User: The target is a DUF6471 domain-containing protein from Fusobacteriaceae.

Target sequence: MTDFLKELKGLKAKEGVTYERLAEILKDKYKCQLTANSLANKFSRGTLTGKEVAKILSALGYEVKIEKNN

Starting antibody Fv, numbered sequentially along each chain: VH: EVQLVESGGGLVKPGGSLRLSCAASGFTFSDAEMNWVRQAPGKGLEWVGRILSKANGAPTDYAAPVKGRFTISRDDSKNTLYLQMNSLKSEDTAVYYCTTQDDDGPDDDGFFYWGQGTLVTVSS VL: QSVLTQPPSVSGAPGQRVTISCTGSSSNIGGDQGVYWYQQLPGTAPKLIIYGNSNRPSGVPDRFSASKSGPSASLAITGLQAEDEADYYCQSFDIDPTQPLVFGTGTKVTVL

In silico complex, binder last:
């Protein structure tokens, strides 16, 4: 699991949002069909796609800022 | 197997300082969010504070009664969590536990692993 | 400071069912945050028995169950046994950044 995915898992843990609730938010607000079990497995295996990561961050109340080095 | 072992407890006078350590093994310490939870004799569990993983930048959060007096730090090279307690008061008397989630299990952010605790007594 | 409210004690005879309430607010149990339950046997560290509102870790008997509704959660113990005599704590997260994690007041279960 990459450092970025480790950071994302840490943000979920920090917010205390369950996998079941995260799956509900993703389905209801972001049209993402991941189940709680599928989310847990994808976090564990490091198989989240970039689109899935973006939706998860938004569901947790975060946004991504991209800055160029040099 | 996961182990958490607290040390550094003892008797200290009000206004004094004490540093607790929590030695961790059996998991990837640098990936873990670590927490301190205390329990005054005959009383309930009270969250003290936390430090997030290196990947999150190791930020800390503290409960209001200890903010400004207690400092949580981590040394990932030694797999050790610290609690620096300054300006101690009698109400800080408690058993102090370090605890963390099961990073490899089907966890949902519950405190699955606990140390045995170390007793801090603040008495004049 | 926020706290999750539990009854101080409950009791039951062997084989009976007991329940423990845990009352919070919309900023914790009533929101997106999970509810966790711990058993603490005398002289020992707490042990996680329920995570994510209703799930049991491996090795926890199915006579322990939990649920939440609105700002309240409940732990049930059926088939009560002598070894269930312990203190029980609920725990949740809170959206208040000054107190992001909160424990319940604790409940002593007595087996008659």
């Amino acid at each position: 699991m990459t450092d970025f995915l480790k950071e994302l898992k840490g943000l979920k843990a920090k917010e205390g949002v369950t996998y079941e609730r995260l799956a509900e938010i993703l389905k209801d607000k972001y049209k993402c069909q991941l189940t709680a079990n599928s989310l847990a497995n994808k976090f564990s295996r490091g198989t989240l796609t970039g689109k899935e990561v973006a939706k998860i961050l938004s569901a947790l109340g975060y946004e991504v800022k991209i800055e160029k080095n040099n | 197997e996961v182990q958490l072992v607290e040390s550094g407890g003892g008797l200290v006078k009000p206004g004094g300082s004490l540093r607790l350590s929590c030695a961790a093994s059996g998991f990837t310490f640098s990936d873990a969010e670590m927490n301190w939870v205390r329990q005054a004799p005959g009383k309930g569990l009270e969250w003290v504070g936390r430090i997030l993983s290196k990947a999150n930048g190791a930020p800390t959060d503290y409960a209001a009664p200890v903010k400004g007096r207690f400092t949580i730090s981590r040394d990932d090279s030694k797999n050790t969590l610290y609690l620096q307690m300054n300006s101690l008061k009698s109400e800080d008397t408690a058993v102090y536990y370090c605890t963390t989630q099961d990073d490899d299990g089907p966890d949902d952010d519950g405190f699955f692993y606990w140390g045995q605790g170390t007793l801090v007594t603040v008495s004049s | 400071q926020s706290v999750l409210t539990q009854p101080p004690s409950v009791s039951g005879a062997p084989g009976q069912r007991v329940t423990i309430s845990c009352t919070g607010s919309s900023s914790n149990i009533g929101g997106d945050q999970g509810v966790y339950w711990y058993q603490q046997l005398p002289g020992t560290a707490p042990k996680l028995i329920i995570y994510g509102n209703s799930n049991r870790p491996s090795g926890v008997p199915d006579r322990f169950s939990a649920s939440k509704s609105g700002p309240s959660a409940s732990l049930a113990i059926t088939g009560l046994q002598a070894e269930d005599e312990a203190d029980y704590y609920c725990q949740s997260f809170d959206i208040d950044p000054t107190q992001p994690l909160v424990f319940g007041t604790g409940t002593k279960v007595t087996v008659l």

Advisor: All structures and binding changes here are computed predictions for each variant, not measurements.

User: In CDR-H3, heavy P106 has no steady target contact, and heavy D107 only grazes the target's K9 and Y19. Does P106H/D107Y improve complementarity at the interface?

Advisor: Yes, predicted binding improves, and this becomes the best design so far. H106 just brushes the target's N41, and Y107 makes no lasting contact. Elsewhere, heavy D104 gains a backbone hydrogen bond to the target's S44 and heavy D108 packs against its Y19, while heavy R50 loses a hydrogen bond to the target's K14 backbone. The loop may settle better, though neither mutation can be credited alone.

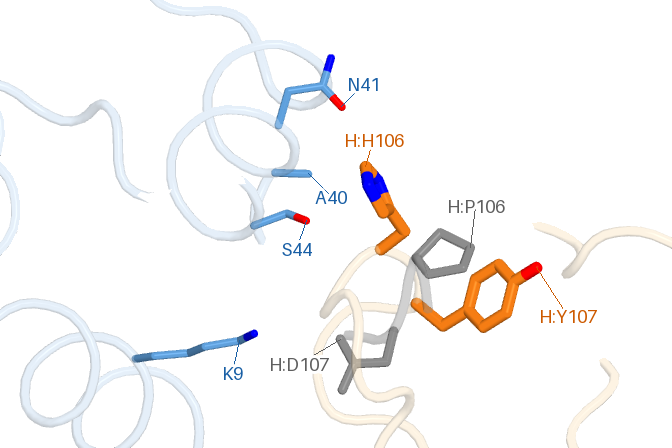
Heavy P106H/D107Y near the target's K9, A40, N41 and S44, with old side chains gray, new ones orange and target residues blue. In every panel, a dashed line is a polar contact in that particular model; the text counts only contacts that most of the models share.

User: Building on that, heavy A55 in CDR-H2 rests against the target's K6 and E7. Is the binder improved by A55W?

Advisor: It appears not; predicted binding worsens. The antibody adopts a different pose, with W55 against the target's F4, T49, G50 and V53. The large ring probably cannot fit where alanine sits, so A55 stays.

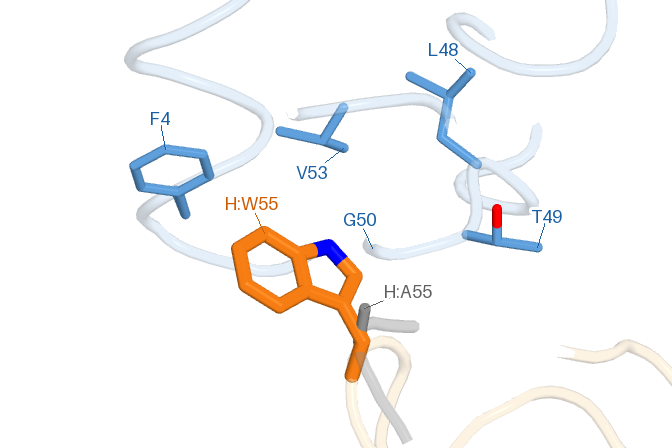
Heavy A55W with the target's F4, L48, T49, G50 and V53, the old binder laid onto the new pose.

User: Light D32 in CDR-L1 packs against the target's V17 and R21 and forms a salt bridge with R21. Does D32E reduce affinity?

Advisor: Yes, it reduces predicted affinity. E32 keeps the salt bridge and packing with R21 but leaves V17, and the bond from heavy D104 to the target's S44 disappears. The charge is the same, so the shorter aspartate seems to fit better.

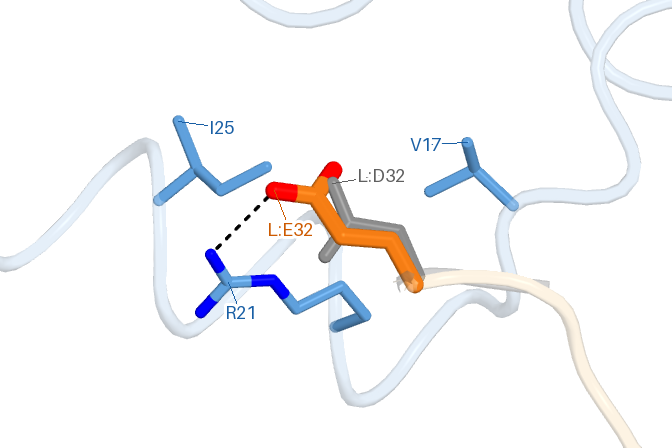
Light D32E beside the target's V17, R21 and I25.

User: Light G52 in CDR-L2 lightly touches the target's T18 and E20. Tell me whether light D32I/G52N, which also replaces that salt-bridging aspartate, affects binding.

Advisor: It seems to: predicted binding weakens sharply, and no reliable pose emerges. Isoleucine cannot pair with the charge of R21, and asparagine may crowd the space around the glycine. Either could be responsible.

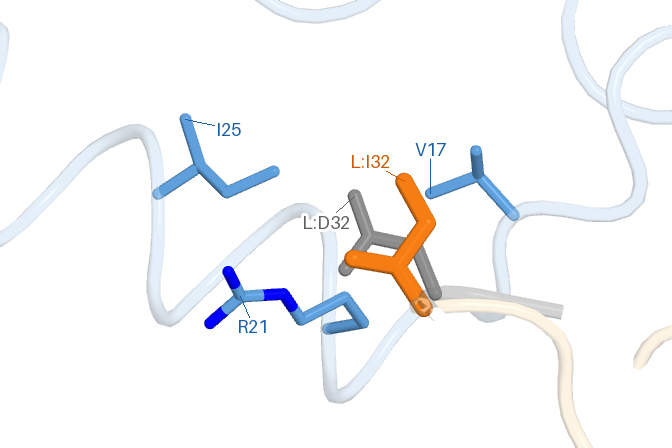
Light D32I with the target's V17, R21 and I25.

User: Heavy D109 in CDR-H3 forms a salt bridge with the target's K12 and packs on A13. Light Q33 in CDR-L1 hydrogen-bonds to the target's E15 backbone. Before I order heavy D109Q/light Q33G, does it hurt binding?

Advisor: Yes, binding is predicted to suffer. Q109 lies against the target's A13 and G16 and hydrogen-bonds to the V17 backbone, while G33 merely skims G16. The new contacts apparently cannot make up for losing the K12 salt bridge, the E15 bond and heavy D104's bond to S44.

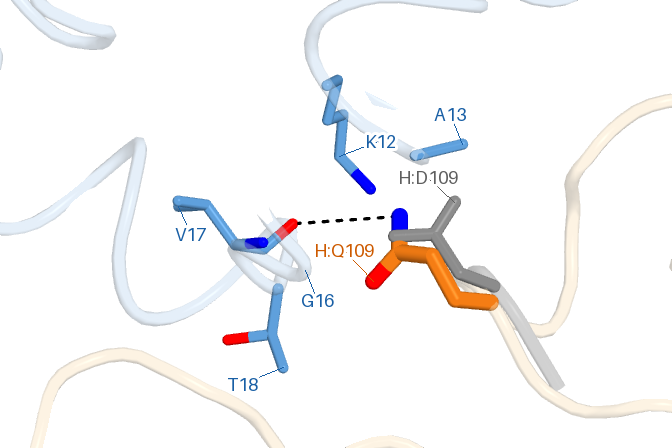
Heavy D109Q among the target's K12, A13, G16, V17 and T18.

User: Light G34 in CDR-L1 makes a backbone-to-backbone hydrogen bond with the target's G16, and light F93 in CDR-L3 packs on that same glycine. What's the binding outcome of G34R/F93L?

Advisor: A large predicted reduction, with no dependable pose. G16 has no side chain, which lets the antibody come very close. Arginine may obstruct that approach, and leucine lacks a flat ring to lay against it, but this variant cannot separate the effects.

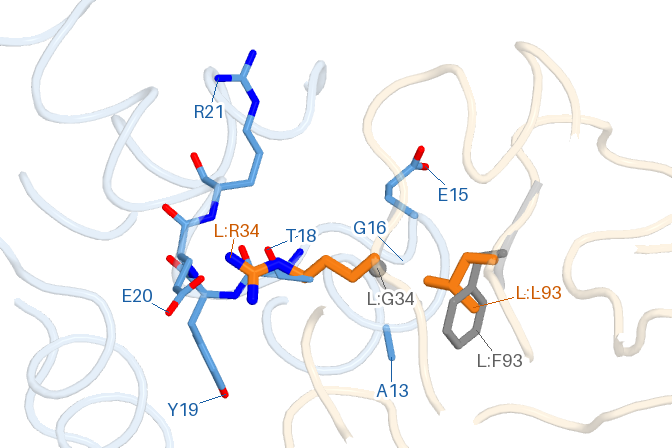
Light G34R/F93L laid onto the earlier design's pose, with the target's A13, E15, G16, T18, Y19, E20 and R21.

User: Heavy L52 in CDR-H2 sits in slight contact with the target's G10 and K14. Does L52E improve complementarity?

Advisor: No, modelled binding worsens. E52 touches the same residues just as lightly and forms no salt bridge with K14, while light N55 gains a hydrogen bond to the target's E20. These contacts don't explain the decline, though an unpaired charge here could be costly.

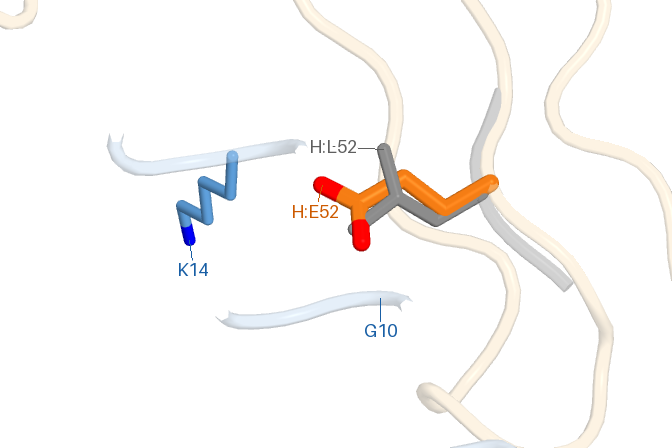
Heavy L52E near the target's G10 and K14.

User: Heavy N56 in CDR-H2 packs on the target's E7 and hydrogen-bonds to its backbone. Is the binder improved by N56T?

Advisor: It appears not; predicted binding is about the same. T56 gives up the hydrogen bond but packs against both E7 and G10, which may compensate. The best design so far keeps N56.

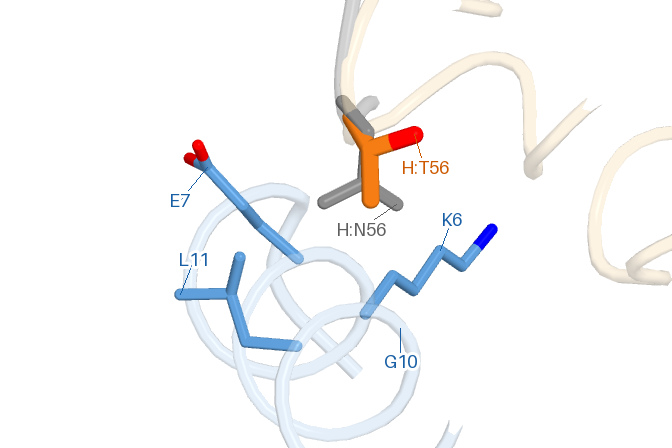
Heavy N56T with the target's K6, E7, G10 and L11.

User: Heavy L52 grazes the target's G10 and K14, and light G52 grazes its T18 and E20. Does heavy L52I/light G52I reduce affinity?

Advisor: Yes, expected affinity falls steeply, and the complex has no trustworthy pose. Both variants that replace light G52 fare very poorly, hinting at little room for a side chain there, but each carries another mutation.

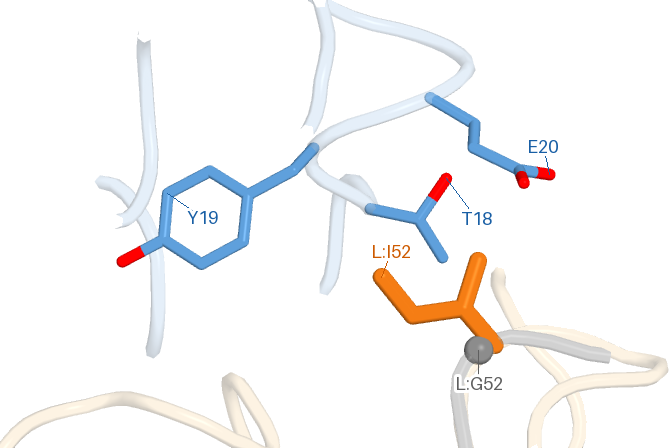
Light G52I laid onto the earlier design's pose, near the target's T18, Y19 and E20.

User: Starting again from heavy L52's faint contacts and light F93's packing on the target's G16, tell me whether heavy L52P/light F93W affects binding.

Advisor: It seems to: computed binding weakens. The pose changes, and neither new residue keeps steady contact with the target. Proline may distort CDR-H2, or tryptophan may be too large for the spot against G16.

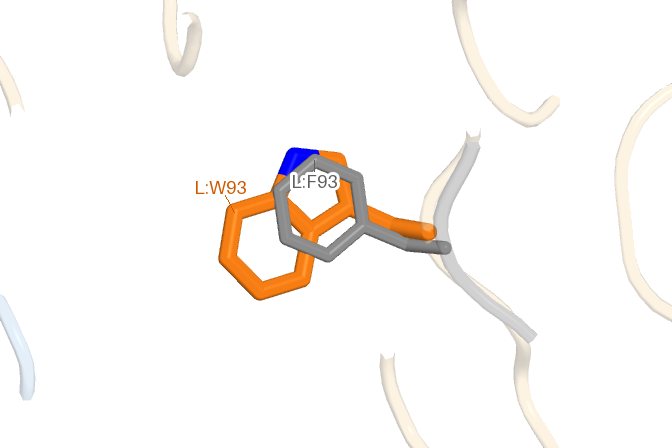
Light F93W, with the old binder laid onto the new pose and no target residue close enough to draw.

User: Light F93N alone changes the residue lying on the target's G16. Before it goes on the order sheet, does it hurt binding?

Advisor: Yes, predicted binding suffers greatly, and no convincing pose remains. This variant isolates F93. Its broad, nonpolar ring probably covers the exposed backbone at G16 in a way that a small polar amide cannot.

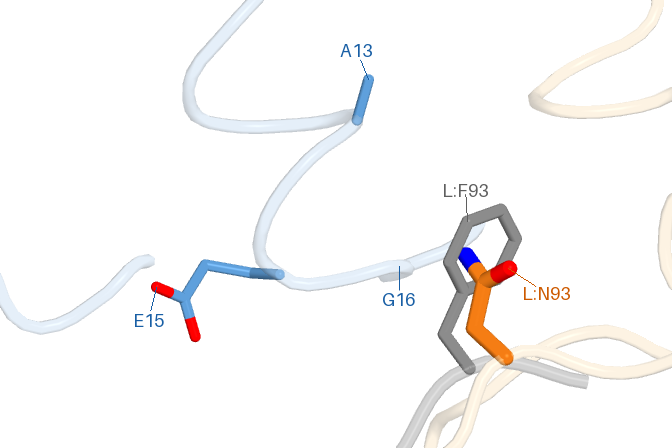
Light F93N with the target's A13, E15 and G16.

User: With heavy N56 bonded to the target's E7 backbone and light F93 against its G16, what's the outcome of heavy N56R/light F93Y?

Advisor: A severe drop in predicted binding, with the pose left uncertain. Arginine may be too long for its site, or tyrosine's hydroxyl may have no room. The pairing leaves the cause open.

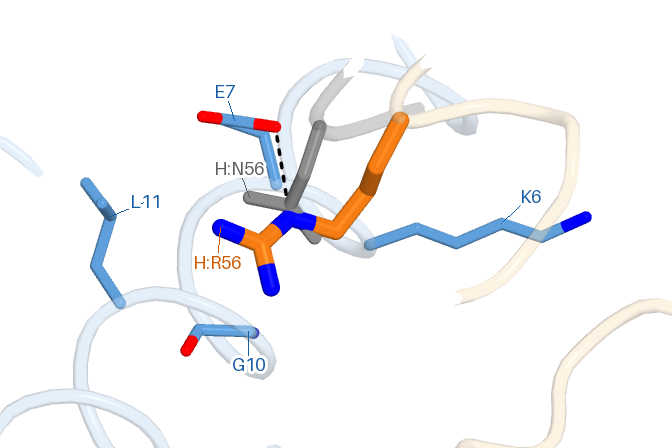
Heavy N56R near the target's K6, E7, G10 and L11.

User: Heavy D108 in CDR-H3 forms a salt bridge with the target's K12, packs on T18 and Y19, and hydrogen-bonds to the Y19 backbone. Does D108T improve complementarity?

Advisor: No, predicted binding is far worse, and the antibody finds no well-defined pose. Aspartate's carboxylate can pair with lysine while accepting a backbone hydrogen bond. Neutral, branched threonine cannot do both, so D108 looks like an anchor.

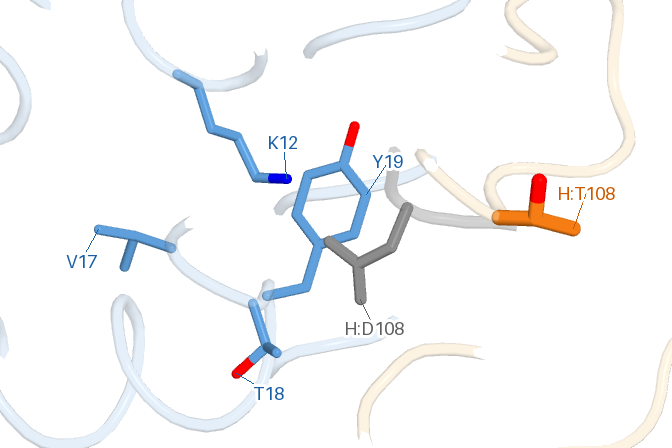
Heavy D108T with the target's K12, V17, T18 and Y19.

User: Heavy E33 in CDR-H1 just reaches the target's A13 and K14. Is the binder improved by E33V?

Advisor: It appears so, and by a large predicted margin, making this the best design so far. V33 only brushes A13, so direct contacts don't account for the gain. The glutamate had no salt bridge with K14, and valine may spare the cost of burying an unpaired charge.

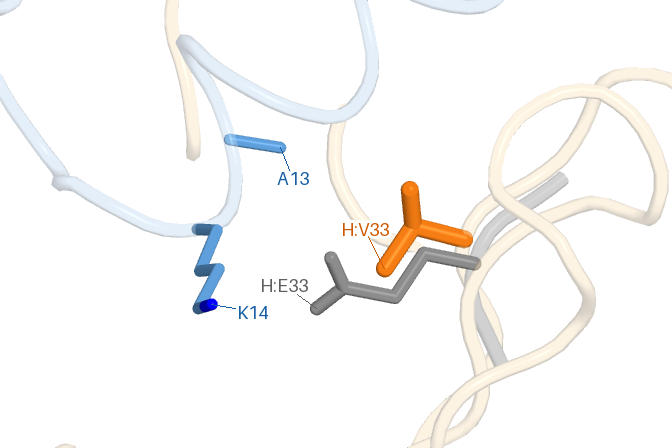
Heavy E33V beside the target's A13 and K14.

User: With V33 in place, heavy N56 still bonds to and packs on the target's E7, and light D32 still touches V17 and pairs with R21. Does heavy N56H/light D32S reduce affinity?

Advisor: Yes, modelled affinity drops. H56 keeps the backbone bond and packs against the target's E7, G10 and L11. S32 still touches V17 and R21, but a hydrogen bond replaces the salt bridge. Losing that charge pair is a plausible cause, although histidine may contribute.

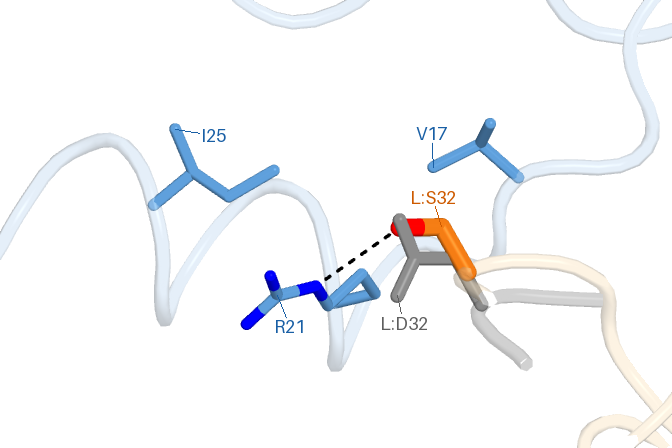
Light D32S with the target's V17, R21 and I25.

User: Which design comes out best overall?

Advisor: The one carrying heavy E33V/P106H/D107Y. It is predicted to bind far better than the start, with moderate confidence in the modelled interface.

Final sequence: VH: EVQLVESGGGLVKPGGSLRLSCAASGFTFSDAVMNWVRQAPGKGLEWVGRILSKANGAPTDYAAPVKGRFTISRDDSKNTLYLQMNSLKSEDTAVYYCTTQDDDGHYDDGFFYWGQGTLVTVSS VL: QSVLTQPPSVSGAPGQRVTISCTGSSSNIGGDQGVYWYQQLPGTAPKLIIYGNSNRPSGVPDRFSASKSGPSASLAITGLQAEDEADYYCQSFDIDPTQPLVFGTGTKVTVL

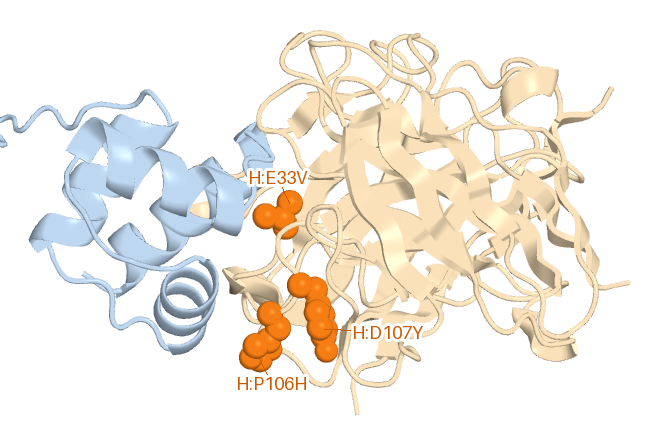
The whole final complex, with the target pale blue, the binder pale orange and side chains that differ from the start as orange spheres.

User: What does this target want from a binder?

Advisor: The predictions favor acidic side chains that pair with its basic ones: heavy D108 and D109 with K12, light D32 with R21, and heavy D31 with K6. Single mutations support D108 most strongly and show aspartate preferred over glutamate at light 32, while heavy D31 is untested.

They also favor a close fit to the target's backbone from A13 to G16. Light F93 lays its ring on G16, and light G34, light Q33 and heavy Q101 hydrogen-bond to G16, E15 and A13, respectively. Near the target's K6 and E7, compact residues suit: alanine at heavy 55, and asparagine or threonine at heavy 56. Valine at heavy 33 is favored, as is the H106/Y107 pair in CDR-H3.

The predictions argue against glutamate at heavy 33 or 52, tryptophan at heavy 55, and giving up heavy D108 or light F93. Replacing light G34 or G52 also looks risky, though that evidence comes only from paired mutations.